Side-chain swaps in an antibody Fv modelled against a carrier domain-containing protein

The starting design was an antibody Fv modelled on a mostly helical surface of its target, a carrier domain-containing protein from Streptomycetaceae, of which the sequence used may be one domain. All structures and binding effects described here were computed, and none was measured.

Target: MEEVLAQTAKELGIGVGEIAEDSVLKQLPGADSVRLLRVVAQIERVYDVEFEDEAIFDVGTPRQLTDLVLAQARAEA

Starting design: VH: QVQLVQSGAEVKKPGASVKVSCKASGYNIKYHFLHWVRQAPGQGLEWMGYILPAFDDIKYNEKFKGKATMTSDTSASTAYMELSSLRSDDTAVYYCARDLSPHRGGMAYWGQGTTVTVSS VL: DIVMTQSPSTLSASVGDRVTITCKASQSVYVFLAWYQQKPGKAPKLLISDASTLQSGVPSRFSGSGSGTEFTLTISSLQPDDFATYFCQQYYSAPSTFGQGTKLEIK

Predicted structure:
Amino acid sequence: MEEVLAQTAKELGIGVGEIAEDSVLKQLPGADSVRLLRVVAQIERVYDVEFEDEAIFDVGTPRQLTDLVLAQARAEA
Amino acid sequence: QVQLVQSGAEVKKPGASVKVSCKASGYNIKYHFLHWVRQAPGQGLEWMGYILPAFDDIKYNEKFKGKATMTSDTSASTAYMELSSLRSDDTAVYYCARDLSPHRGGMAYWGQGTTVTVSS
Amino acid sequence: DIVMTQSPSTLSASVGDRVTITCKASQSVYVFLAWYQQKPGKAPKLLISDASTLQSGVPSRFSGSGSGTEFTLTISSLQPDDFATYFCQQYYSAPSTFGQGTKLEIK
């Protein structure tokens, strides 16, 4: 969770205190499609996982992204 | 097997409109950026904008706002770009292109290009 | 808008030469830069993404390096098939922008 929040804050140019695990990603300050999908790319790199294209678009919150990371990492281990 | 096939060449007079199509196969266009890029004769590449249907997101290069209108029909696996109020300096090849993946840039897949010629 | 400036605009070289093309960004694009090859009458072909990632099917004589504001495309030993125009592109922020191109010509 902490890494997802940190990468999102960094990419959007906002403070990590402005993001909660249930925040709606698209509604965060500075959010746009390119920046949000770049967060996903950085998370793939940090955790050395590869997400399915369609699964990315089911993620609306940092918690959902964290859950996707954990599920994918276990499947690939 | 990802393939982008564009509509054929168009010859238009100044003031007309043209609608270029880009039919996609081998993937679901809903989940990918689709870019439009133009190239005037003997010139470089200009990014015109993208459409990302899953997020209902369309972004235009400011240069082409009011000139270009991008749409998609995900059930037909087809994207469109309409150019309005054509002028002779709109003469160019227009490409559609898809990125490597939804979250990785670099336009890996290109249509063959559609030549639009605007002459009086 | 982030301006991408390529140098040189035209480069004459011989088969076997080592060739370097430079792309400079007006502000940091981090690693969000691609290189393309284009031959007359054809769509561009993606060679390199994320500054240095070689695309599948692209010969290993092509390499990319750099981050931030300066990037290079290198062809280690030029082949006849490599005579084309090369473009860089930043995709860090909208509007995405291309360099003006480098025409690589046979000497």

Binder residues are marked HC (heavy chain) or LC (light chain) and numbered sequentially along each chain, not by an antibody scheme. All three HC loops converged on target F57. CDR-H1 and CDR-H2 also covered target S33, V34 and L37, while CDR-H3 reached the acidic target residues E44 and D53. The LC met target R38.

1. The first design swapped Y to R at HC position 31, in CDR-H1, where the tyrosine lay against target E54 and F57. The calculation disfavored it. The arginine still touched target F57 and hydrogen-bonded to the E54 backbone, but HC H32 lost its hydrogen bond to target D53. A flat ring probably suited this surface better than a flexible cation, which formed no salt bridge despite the nearby acids.

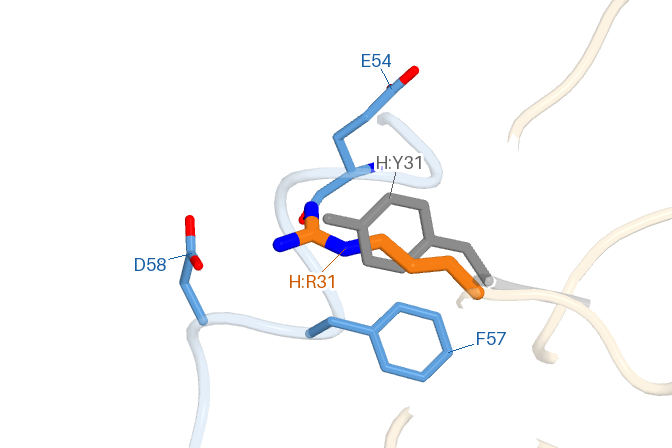
Y to R at HC position 31 beside target E54, F57 and D58, with the old side chain gray, the new one orange and target residues blue. These views use one predicted model apiece and draw its polar contacts as dashes; the text follows the consensus of the predictions, so the two can differ.

2. HC F33, also in CDR-H1, rested on target S33, V34 and L37. Swapping F to Y at position 33 was predicted to be harmful. The tyrosine hydrogen-bonded to target S33 and to the backbone of S33 and V34, while HC F55 lost contact with target L37. The new bonds may not have repaid the cost of burying a hydroxyl and disturbing nearby packing.

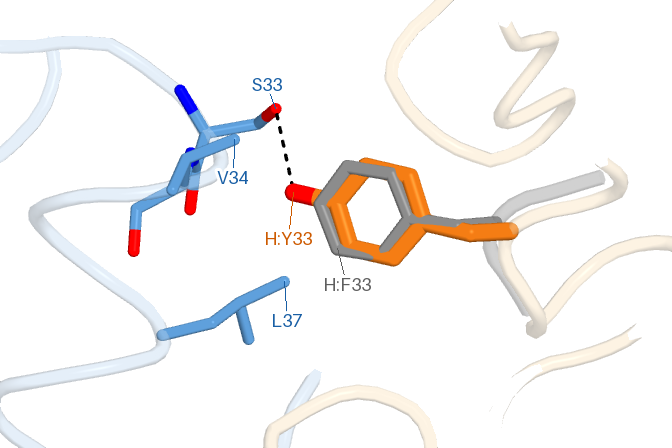
F to Y at HC position 33, with target S33, V34 and L37.

3. In CDR-H3, S to K at HC position 101 replaced a serine that only grazed target D53. The model rated this design about as likely to bind as the start, and the swap was not kept. The lysine formed a salt bridge with target D53, whose value was perhaps offset by restraining and desolvating a long charged side chain.

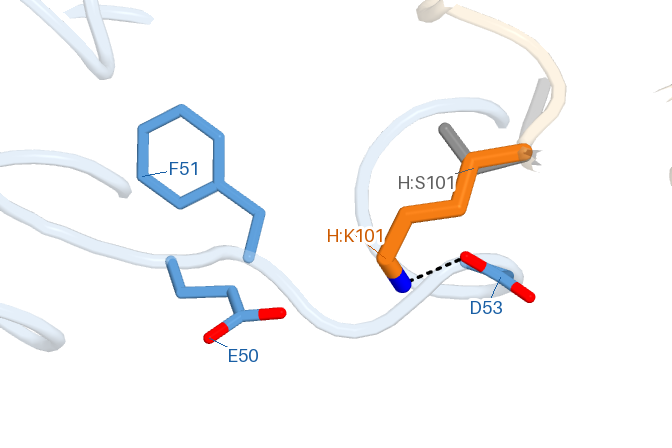
S to K at HC position 101, with target E50, F51 and D53.

4. LC Y92, in CDR-L3, leaned on target R38 and hydrogen-bonded to it through the backbone. Y to D at position 92 was predicted to be neutral, leaving the start in place. The aspartate kept the backbone bond and made a salt bridge with target R38, to which LC Y91 added another backbone bond. Charge pairing and ring packing seemed to be worth about the same here.

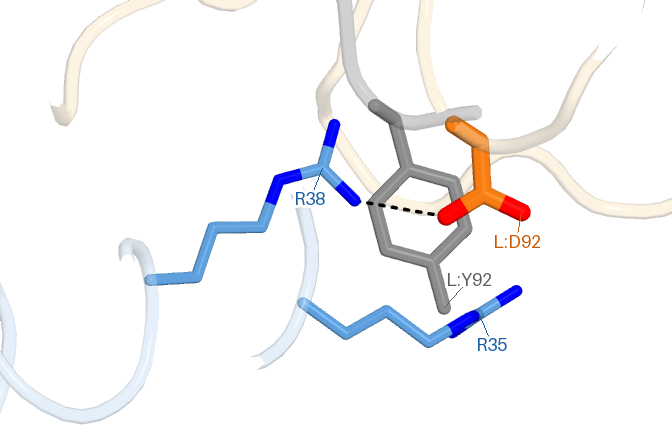
Y to D at LC position 92, with target R35 and R38.

5. The next swap was A to I at HC position 54, in CDR-H2, where the alanine touched target F57. By the model, this design was less likely to bind. The isoleucine kept that contact and HC P102 reached target I56, but HC L52 came off target F57, HC F55 came off target S33, and HC H32 lost its bond to target D53. The branched side chain probably crowded its neighbors.

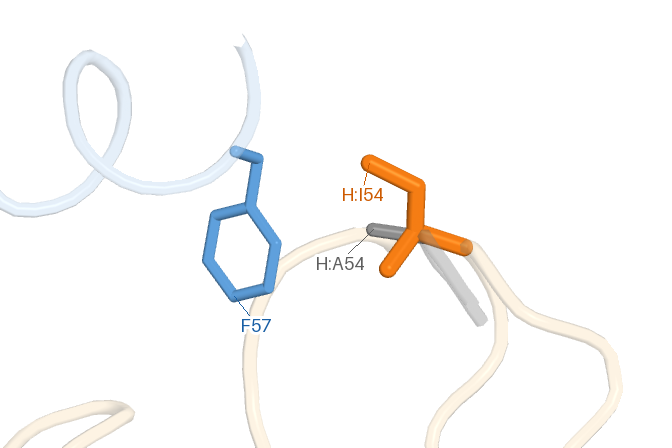
A to I at HC position 54, with target F57.

6. HC F55, next along CDR-H2, contacted target K26, S33, L37 and F57. F to W at position 55 was favored by the calculation and gave the best design so far. The tryptophan held those contacts, added target L36 and hydrogen-bonded to the target F57 backbone, although HC Y50 left target V34. The indole likely filled the site more fully while supplying an NH donor that phenylalanine lacks. HC W55 was carried forward.

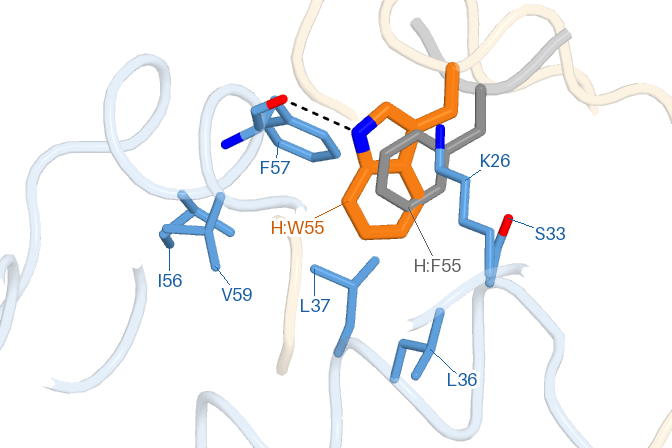
F to W at HC position 55, with target K26, S33, L36, L37 and F57.

7. Y to F at HC position 31 removed the hydroxyl from the ring lying on target E54 and F57. The swap was predicted to be harmless but no gain over the best design so far, so the tyrosine stayed. Phenylalanine made the same contacts, and HC Y50 regained target V34. Together with design 1, this suggested that the ring mattered and the hydroxyl did not.

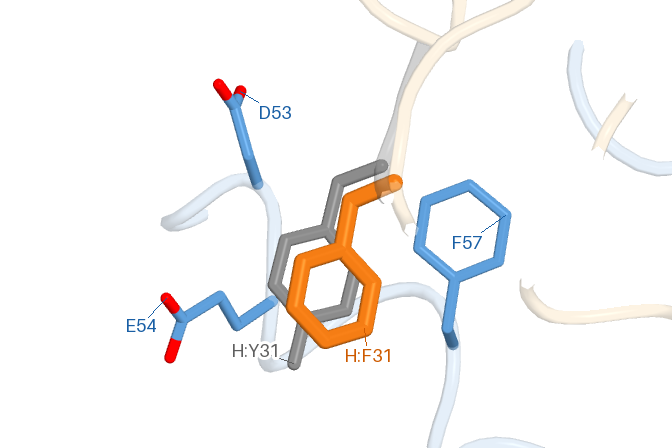
Y to F at HC position 31, with target D53, E54 and F57.

8. HC D57, in CDR-H2, hydrogen-bonded to target S33. The swap of D to Y at position 57 was strongly disfavored by the calculation. The Fv could no longer be placed reliably on the target, so no new contacts could be assigned. A bulky ring may not have fitted where the short acid had been.

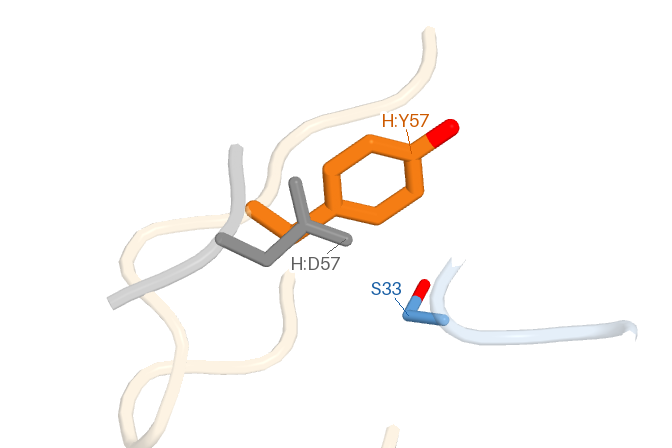
D to Y at HC position 57, with target S33.

9. W to L at HC position 55 replaced the indole that spanned target K26, S33, L36, L37 and F57 and bonded to the F57 backbone. This was predicted to be harmful. Leucine reached only target F57 and made no hydrogen bond. Hydrophobic character alone was apparently insufficient at a site that could hold a broad aromatic group.

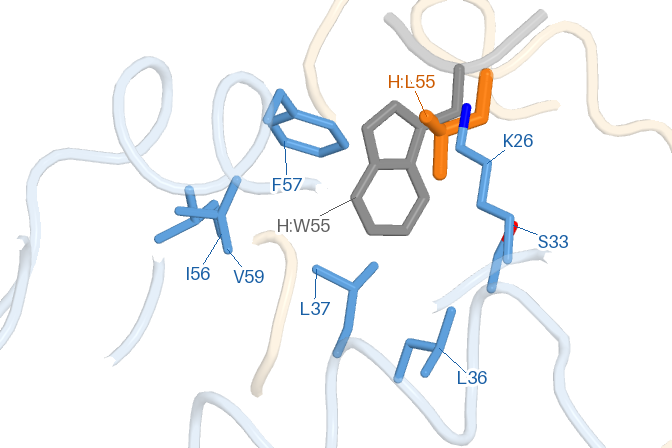
W to L at HC position 55, with target K26, S33, L36, L37 and F57.

10. D to S at HC position 57 exchanged the acid bonded to target S33 for a small neutral residue. The model found this design less likely to bind. Serine still hydrogen-bonded to target S33 and HC Y50 touched target V34, but HC W55 lost its bond to the target F57 backbone. Both replacements at HC position 57 had removed a carboxylate, which may be the better partner for target S33 because that residue begins a helix, where negative charge is often stabilized.

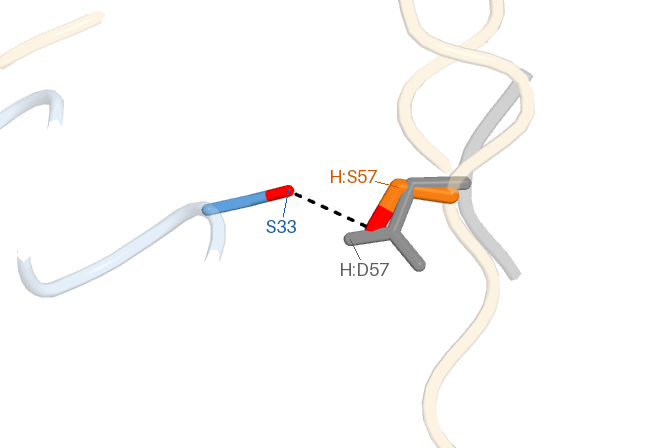
D to S at HC position 57, with target S33.

11. In CDR-H3, HC H103 sat against target L37, A41 and E44 and hydrogen-bonded to E44. H to K at position 103 was predicted to be helpful and joined HC W55 in the best design so far. The lysine ran along target V40, A41, E44 and I56 and formed a salt bridge with E44, while HC R104 lost its own bridge to that residue. Lysine probably suited a nonpolar patch bordered by an acid, offering a hydrocarbon stem and a charged tip.

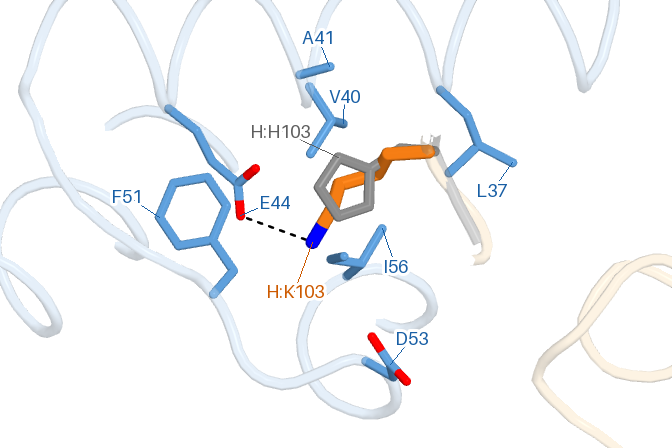
H to K at HC position 103, with target L37, V40, A41, E44 and I56.

12. LC P95, in CDR-L3, had no consistent contact with the target. The calculation favored P to V at position 95, and this became the best design so far. The valine made no lasting contact either, so the contacts did not explain the result. A change in loop shape or flexibility was one possibility.

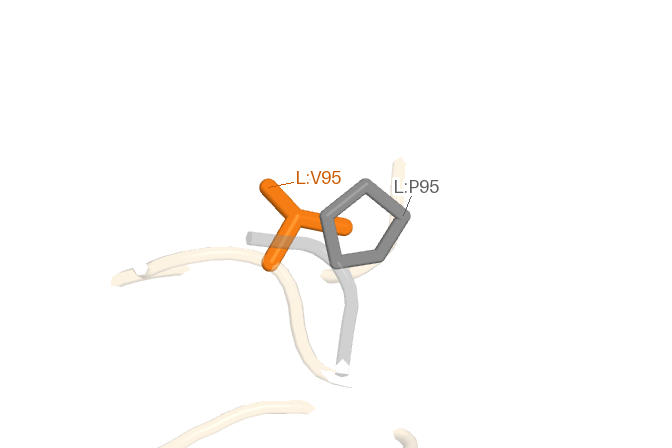
P to V at LC position 95, with no target residue near enough to show.

13. F to H at LC position 32, in CDR-L1, altered a ring that lay against target R38. Predicted binding was essentially unchanged, and the phenylalanine was retained. Histidine met the same arginine, suggesting that either flat ring could serve.

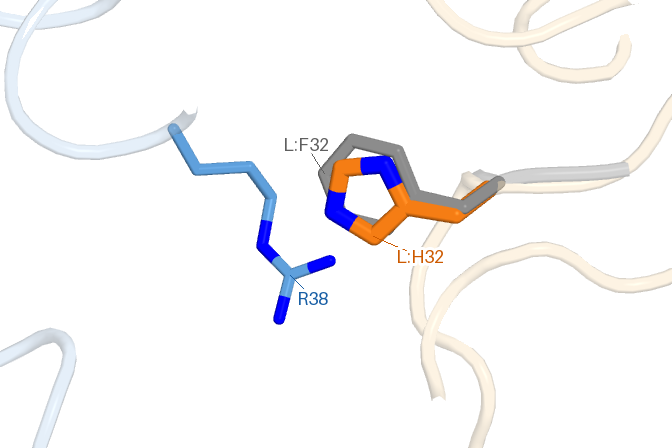
F to H at LC position 32, with target R38.

14. LC Y91, in CDR-L3, only brushed target V34 and R38. Y to N at position 91 was neither favored nor disfavored by the calculation and was not adopted. The asparagine was equally peripheral, so the ring had probably contributed little to the interface.

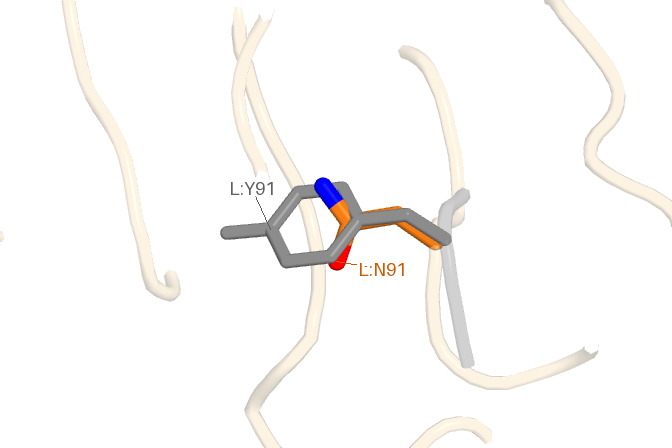
Y to N at LC position 91, with no target residue near enough to show.

15. Y to L at LC position 91 put an aliphatic side chain in place of the same tyrosine at the edge of target V34 and R38. The swap was predicted to be harmless, without improving on the best design so far, and the tyrosine remained. Leucine also made only glancing contact, consistent with a position tolerant of both polar and nonpolar groups.

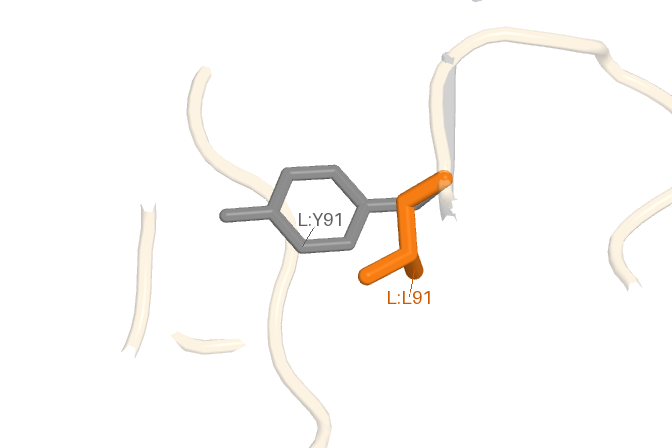
Y to L at LC position 91, with no target residue near enough to show.

The best design overall was design 12, which combined F to W at HC position 55, H to K at HC position 103 and P to V at LC position 95. By the model, it was far more likely to bind than the start, and its interface was predicted with confidence.

Final design: VH: QVQLVQSGAEVKKPGASVKVSCKASGYNIKYHFLHWVRQAPGQGLEWMGYILPAWDDIKYNEKFKGKATMTSDTSASTAYMELSSLRSDDTAVYYCARDLSPKRGGMAYWGQGTTVTVSS VL: DIVMTQSPSTLSASVGDRVTITCKASQSVYVFLAWYQQKPGKAPKLLISDASTLQSGVPSRFSGSGSGTEFTLTISSLQPDDFATYFCQQYYSAVSTFGQGTKLEIK

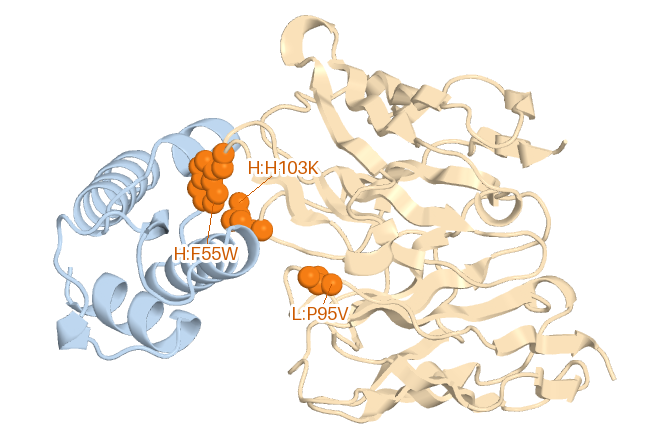
The whole final complex, with the target pale blue, the binder pale orange and the side chains that differ from the start as orange spheres.

Overall, the predictions favored a binder that covered the hydrophobic surface around target L37 and F57 and placed charged groups at its edges. The preferred residues were tryptophan at HC 55, aspartate at HC 57 facing target S33, and lysine at HC 103 facing target E44. Around them, the model preferred an aromatic ring at HC 31, phenylalanine at HC 33 and a small residue at HC 54. The LC was more permissive: target R38 accepted either ring tried at LC 32 and a ring or an acid at LC 92, while valine was favored over proline at LC 95 without steady contact. The calculations argued against added bulk at HC 54, a hydroxyl on the ring at HC 33, arginine at HC 31, leucine at HC 55 and loss of the acid at HC 57. An extra hydrogen bond or salt bridge was not in itself enough to improve predicted binding.